Reshaping a minibinder against a YokE-like PH domain

A leucine in a surface loop, the second of an adjacent pair, is the landmark of this site on a YokE-like PH domain-containing protein from Bacillota. It offers a binder both a greasy side chain to cover and a backbone to hydrogen-bond with. All structures and binding outcomes described here come from computation, and none has been measured.

The target sequence is: MLNLEKVKEELNKRNFSYKNNIVPGHSTYKVKWILPAGPVIVIASERATSYLFGFDEKGIHVFPVEGNWNILDCCLIEWKNITKFEMKKGILLENTMNITTNEMKVSLKINKMVAGNPWVKENIKELEELNYYKK

The starting minibinder, 71 residues long, is: MDFEDELNLSDEELEKIRGQASYFVYSLMENGISYDEALEIINEASDYLSPKIYEVFKRFYDKALEEFENQ

This is the structural model for those sequences.
């Protein structure tokens, strides 16, 4: 099961400040994360189809996960490099997040519900009020 | 499916429901949830879905869960 206190511990180790700004998500395909020029940042598991996404003033932090929501790696997609960001609200159990940079276009699902984790709904609401920190 | 047709759902709507139900089962299994536990967890989805949509979702969920169990 997704465990918020475990997630907070792992995020703290990675210097990410939790302020109700994490949502779980997934992809329906194997995403190749391509970051802009500068030091090459390689996401350790390109096989991951499940994620935690963190939003703050810097951008979108991508935490690929595997079984029991264990964080495998992290990368940051800075707002300055995002040419299009769209969060499409769904009427079922998912929203759709579309991110476009000069290097990639990705379409991801945001989980509105994770069993036993009602905090996900509250975090989505708070993020919507803040426009996901999008500048 | 005859039940889904009675609810007047489009093929696109049905596929979205099926896809989300299949993902939900996959996510539970990836996190080590047992079949018996999964039979009860589906009830939580009723807080997010209309009763009409929940019944279709549950049908796809139960089918996906049985397919996983029988592998």
């Amino acid at each position: 099961m997704l465990n918020l206190e475990k997630v907070k511990e792992e995020l703290n180790k990675r210097n990410f400040s939790y302020k109700n700004n994490i949502v779980p998500g997934h992809s329906t395909y194997k995403v190749k994360w391509i970051l802009p020029a500068g030091p090459v940042i390689v996401i350790a598991s390109e096989r991951a189809t499940s994620y935690l996404f963190g939003f703050d003033e810097k951008g979108i932090h991508v935490f690929p996960v595997e079984g029991n929501w264990n964080i495998l790696d992290c990368c940051l997609i800075e707002w300055k490099n995002i040419t299009k960001f769209e969060m499409k609200k769904g009427i079922l159990l998912e929203n759709t997040m579309n991110i476009t940079t000069n290097e990639m276009k990705v379409s991801l699902k945001i989980n509105k519900m994770v069993a036993g984790n009602p905090w996900v709904k509250e975090n989505i609401k708070e993020l919507e009020e803040l426009n996901y920190y999008k500048k | 499916m005859d039940f889904e047709d009675e609810l007047n759902l489009s093929d696109e709507e049905l596929e979205k429901i099926r896809g989300q139900a299949s993902y939900f089962v996959y996510s539970l299994m990836e996190n080590g949830i047992s079949y018996d536990e999964a039979l009860e967890i589906i009830n939580e989805a009723s807080d997010y879905l209309s009763p009409k949509i929940y019944e279709v979702f549950k049908r796809f969920y139960d089918k996906a869960l049985e397919e996983f169990e029988n592998q």

That leucine is target L93. Binder I17, Q20, Y48, L49 and F57 gather around it and its neighbour L92, while binder F24, I41, E44 and A45 cover a second target loop at M113 and A115. Each candidate makes substitutions in the binder and is compared with the parent sequence, the best design so far.

The first candidate, E44R, ranks worse. In helix 3 of the binder, E44 rests on target A115 and hydrogen-bonds to the backbone of G116. With arginine there is no reliable pose, perhaps because a long, positive hydrogen-bond donor cannot stand in for a carboxylate.

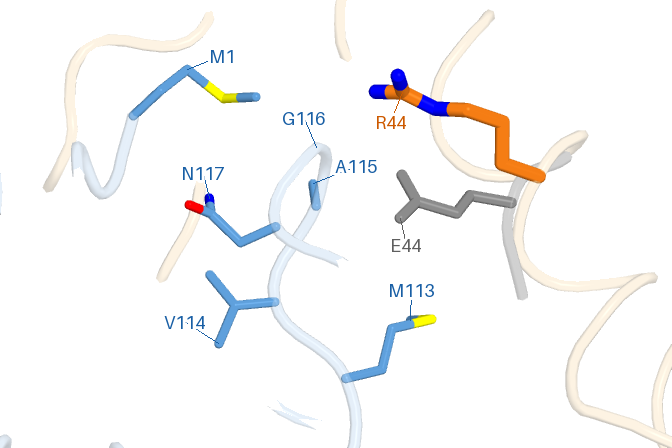
E44R overlaid on the parent pose near target A115 and G116, with the old side chain gray, the new one orange and target residues blue. Here and below, any dashes link polar atoms that lie close in one sampled model; the text counts only contacts that most of the models share.

For E44Q/Y48A/L49K, the predicted effect is negative. Besides neutralizing position 44, it removes the ring that lies against target L93, M113 and K121, and puts a charge where binder loop residue L49 meets the leucine pair. The binding mode becomes uncertain, and any of these changes could be responsible.

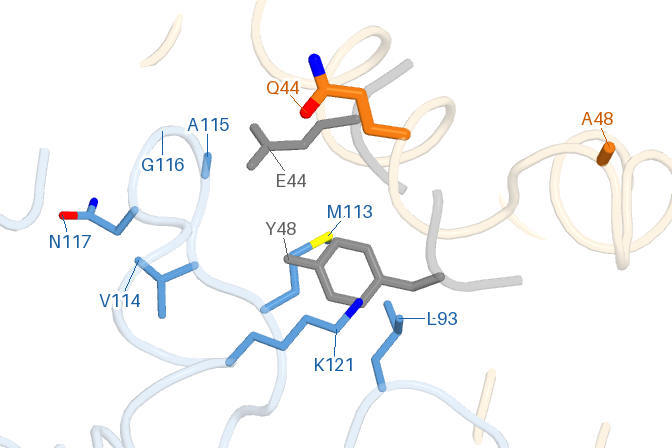
E44Q and Y48A overlaid on the parent pose, with target L93, M113, G116 and K121.

A45P/L49V ranks below the parent sequence and yields no dependable pose. Binder A45 touches target M113 from within helix 3, where proline would be expected to disrupt the backbone. Valine at 49 may also fall short of target L92 and L93.

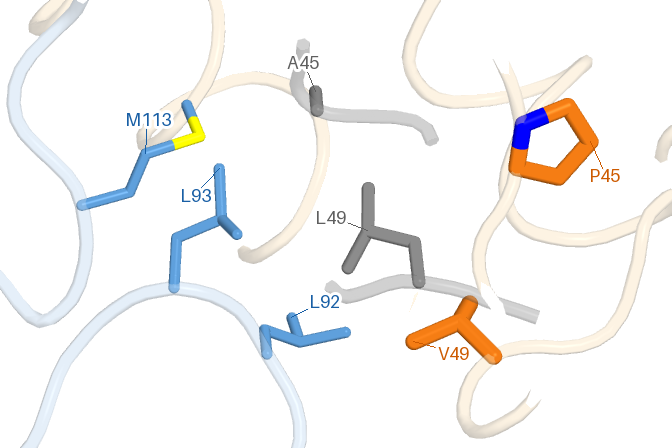
A45P and L49V on the parent pose, beside target L92, L93 and M113.

Q20M/E44T/Y48W has a negative predicted effect. Q20, in binder helix 2, lies along target L92, L93 and E94 and hydrogen-bonds to the L93 backbone, a role methionine's side chain is ill suited to. Threonine shortens position 44 and tryptophan enlarges 48, but their new contacts cannot be assigned with confidence.

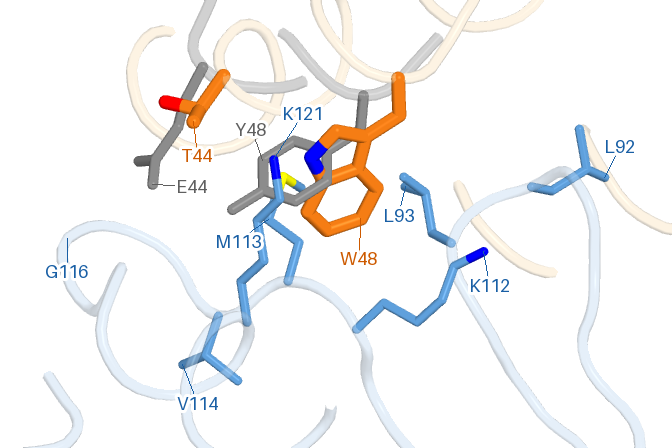
E44T and Y48W on the parent pose, among target L93, M113, G116 and K121.

G19R ranks better. Glycine in helix 2 makes no lasting contact, whereas arginine forms a salt bridge with target E94. That pairing apparently outweighs both the nearby positive charge of target K109 and the loss of contact between binder F24 and target A115. This candidate becomes the parent sequence.

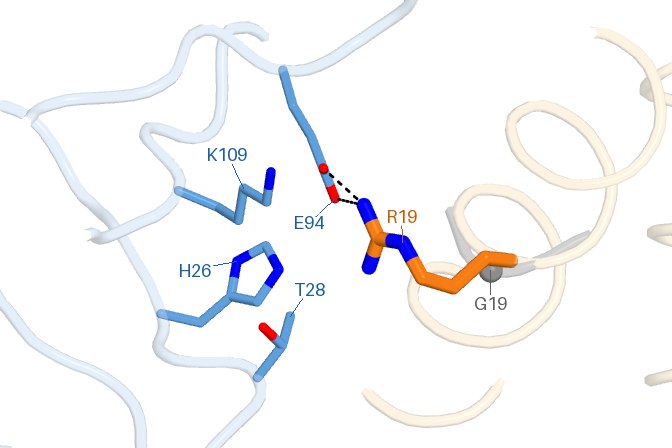
G19R with target H26, T28, E94 and K109.

With I17T/Y23A/A45V, the predicted effect is strongly negative. In the parent sequence, I17 leans on target L92, A45 meets target M113, and Y23 lies against target H26 while hydrogen-bonding to N111. The candidate has no trustworthy pose. Losing the tyrosine ring and making position 17 more polar are both plausible costs.

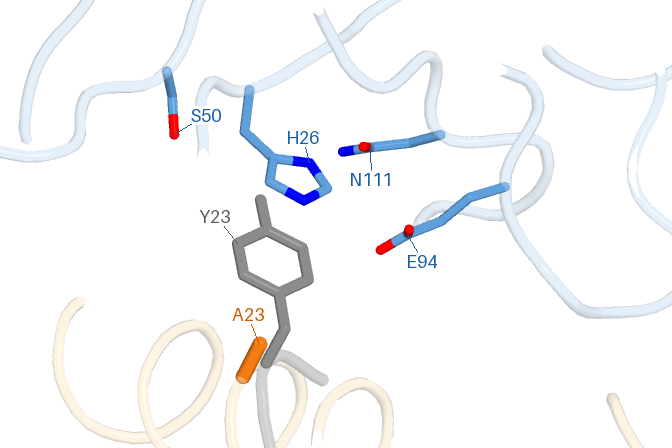
Y23A overlaid on the parent pose near target H26, S50 and N111.

R19H/Q20H/Y48V ranks far worse, and its placement is unresolved. Histidine is short and mostly neutral, so it probably cannot keep the salt bridge to target E94. The other substitutions put the hydrogen bond to target L93 and the broad aromatic packing of binder position 48 at risk.

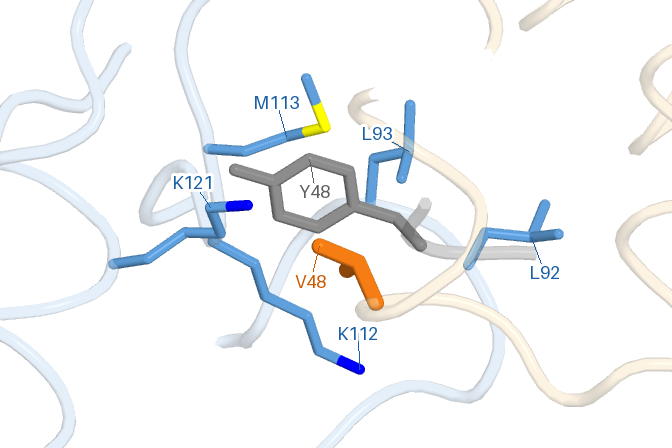
Y48V beside target L93, K112, M113 and K121.

The predicted effect of E13L/A45V is positive. Binder E13, in helix 2, has no steady partner, but leucine there reaches target L92. Valine at 45 contacts target L93 where alanine contacted M113, and binder I53 in helix 4 now meets target L92 too. Fuller hydrophobic cover of the leucine pair is the likely benefit, though neither substitution can be credited alone. Both are carried forward.

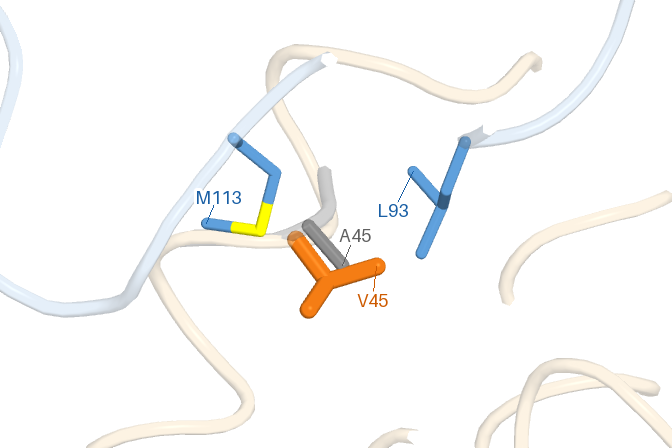
A45V with target L93 and M113.

Y23S/Y48F ranks far below the new parent sequence. Serine loses the tyrosine's contacts with target H26 and N111, while phenylalanine keeps target L93, M113 and K121 and adds K112. Elsewhere, binder R19 loses its salt bridge and binder N31 its hydrogen bond to the target N68 backbone, although some new packing appears on target A115 and M1. The contacts cast more suspicion on position 23.

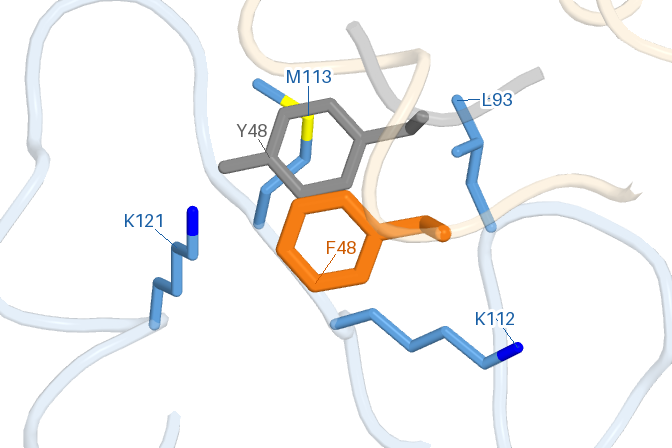
Y48F among target L93, K112, M113 and K121.

I17L/E44V has a large negative predicted effect and leaves no reliable pose. Leucine changes the shape presented to target L92, and valine has no side-chain group able to hydrogen-bond with target G116. The result fits the earlier replacements of binder E44, without isolating that position.

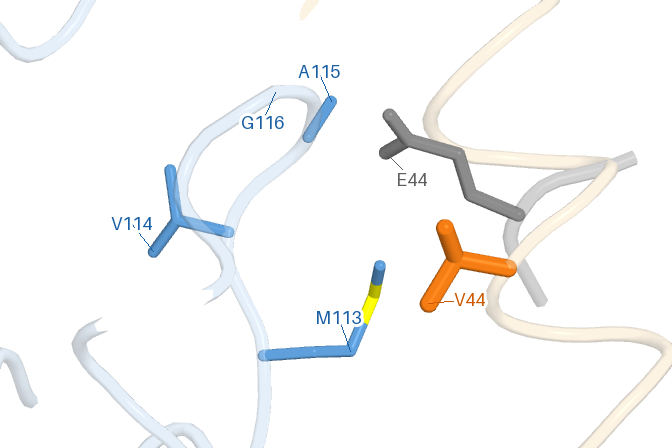
E44V on the parent pose, next to target M113, A115 and G116.

Q20L/I41W ranks far worse. Leucine removes the amide beside the target L93 backbone, and tryptophan adds considerable bulk where I41, in binder helix 3, sits on target A115. A lost hydrogen bond and crowding are reasonable guesses, but the modelled complex is too uncertain to show either.

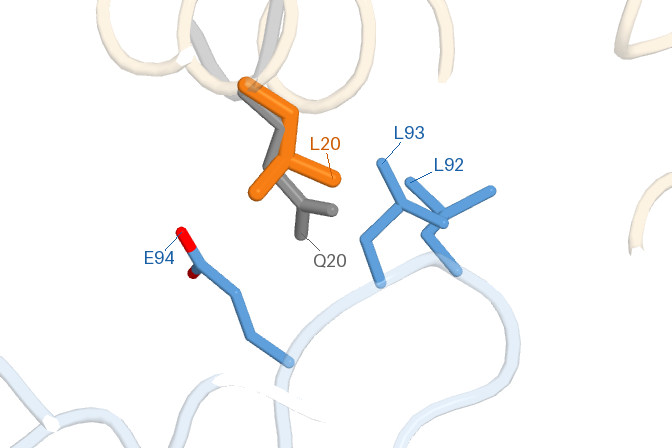
Q20L overlaid on the parent pose at target L92, L93 and E94.

K16D/Y26W/Y48F ranks better and becomes the parent sequence. In helix 2, aspartate at 16 settles against target L92, which lysine only grazed, though it brings a like charge near target E94. Position 26 trades a faint touch on target T49 for equally faint ones on R47, A48 and S50. Binder F48 again keeps the tyrosine's partners and adds target K112. These contacts do not clearly explain the gain, but they suggest that position 48 can do without a hydroxyl.

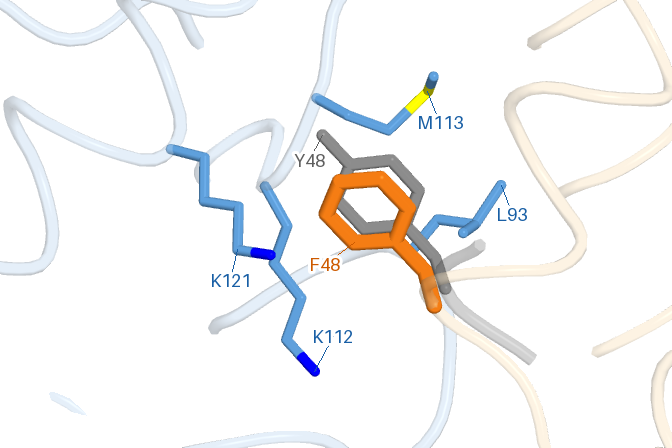
Y48F shown against target L93, K112, M113 and K121.

For I17F/N31F/L49Y, the predicted effect is strongly negative. Binder I17 and L49 already fit against the target's leucine loop, while binder N31 only brushes target M1, N68 and W69. Aromatic rings may be too bulky for these places, although no dependable pose is available to check.

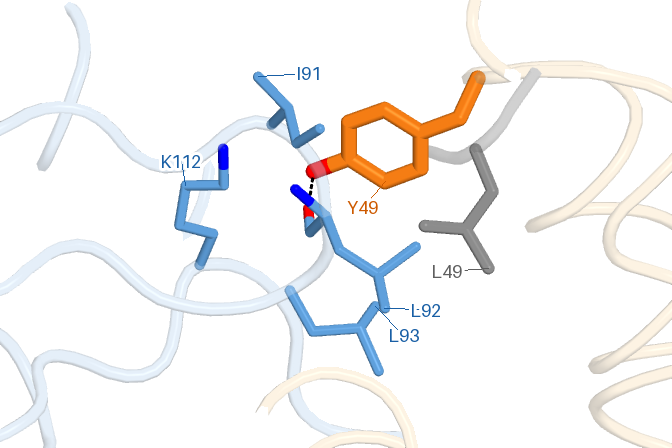
L49Y near target I91, L92, L93 and K112.

L13V ranks worse. Leucine reaches target L92, and the shorter valine makes no steady contact. Because this substitution comes alone, it supports the idea that position 13 needs reach as well as hydrophobicity.

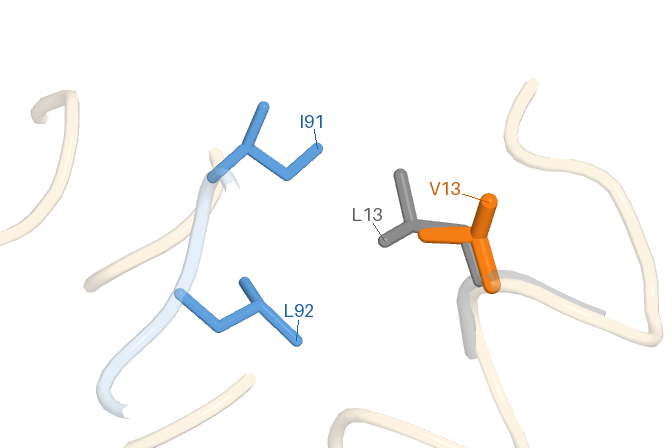
L13V beside target I91 and L92.

Y23S/I33V ranks far worse. Binder Y23 now lies against target H26 and A48 and hydrogen-bonds to N111, and serine keeps none of this. Valine in the binder loop also loses isoleucine's contact with target M1. Binder D16 and R19 are no longer close to like charges on the target, but any relief seems insufficient.

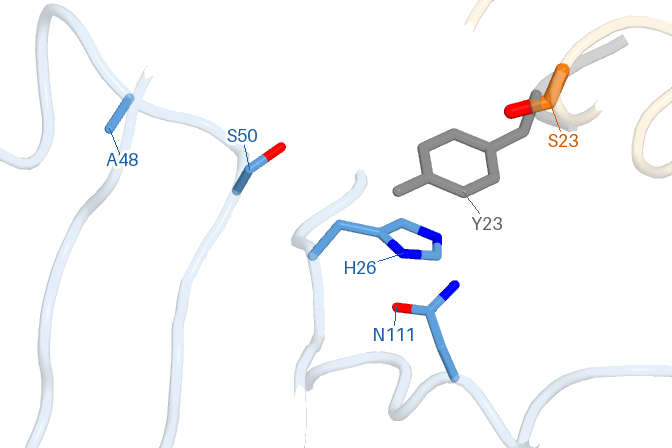
Y23S with target H26, A48, S50 and N111.

The predicted effect of I17A is about neutral, so the parent sequence keeps isoleucine. Alanine still touches target L92. Meanwhile, binder L13 gains target I91, binder F24 gains target L93, and binder Q20 adds a hydrogen bond to the target E94 backbone, adjustments that may offset the smaller side chain.

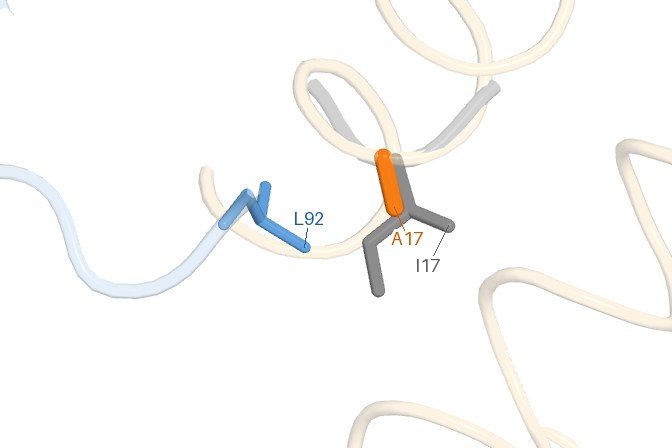
I17A next to target L92.

R19K ranks below the parent sequence. Lysine keeps the positive charge but loses the salt bridge to target E94 and finds no other steady partner. Arginine's longer reach and broad guanidinium group therefore seem to matter beyond charge alone.

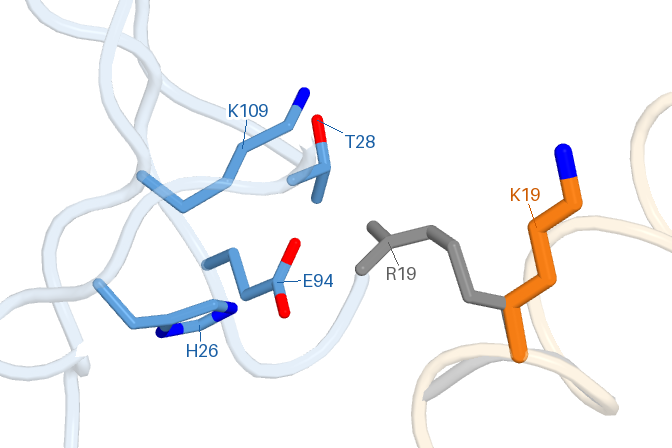
R19K with target H26, T28, E94 and K109.

The best design overall carries E13L/K16D/G19R/Y26W/A45V/Y48F. It ranks far better than the starting design, and its interface is predicted with confidence.

Its sequence is: MDFEDELNLSDELLEDIRRQASYFVWSLMENGISYDEALEIINEVSDFLSPKIYEVFKRFYDKALEEFENQ

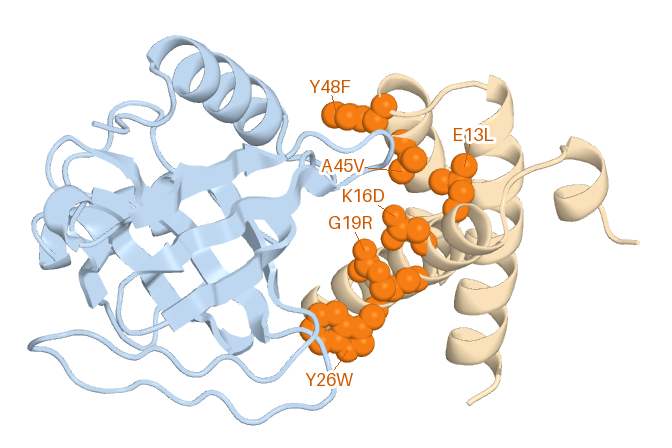
The whole final complex, with the target pale blue, the binder pale orange and side chains that differ from the start as orange spheres.

Against this target, the predictions favor a hydrophobic cradle for L92 and L93, built from binder L13, I17, V45, L49, I53 and F57. Leucine is preferred to valine at 13, while 17 tolerates alanine. Phenylalanine or tyrosine at binder position 48 links this patch to target M113 and K121.

Around that core, the predictions favor particular polar side chains on the binder: arginine at 19 for target E94, glutamine at 20 for the target L93 backbone, tyrosine at 23 for target H26 and N111, and glutamate at 44 for the target G116 backbone. Single substitutions support the choices at 19 and 44, whereas those at 20 and 23 rest on combined changes. The modelled outcomes argue against replacing these residues, even as conservatively as lysine for arginine. With less certainty, they also argue against proline in helix 3, small side chains at 48, a charge at 49, and bulky rings at 17, 41 or 49.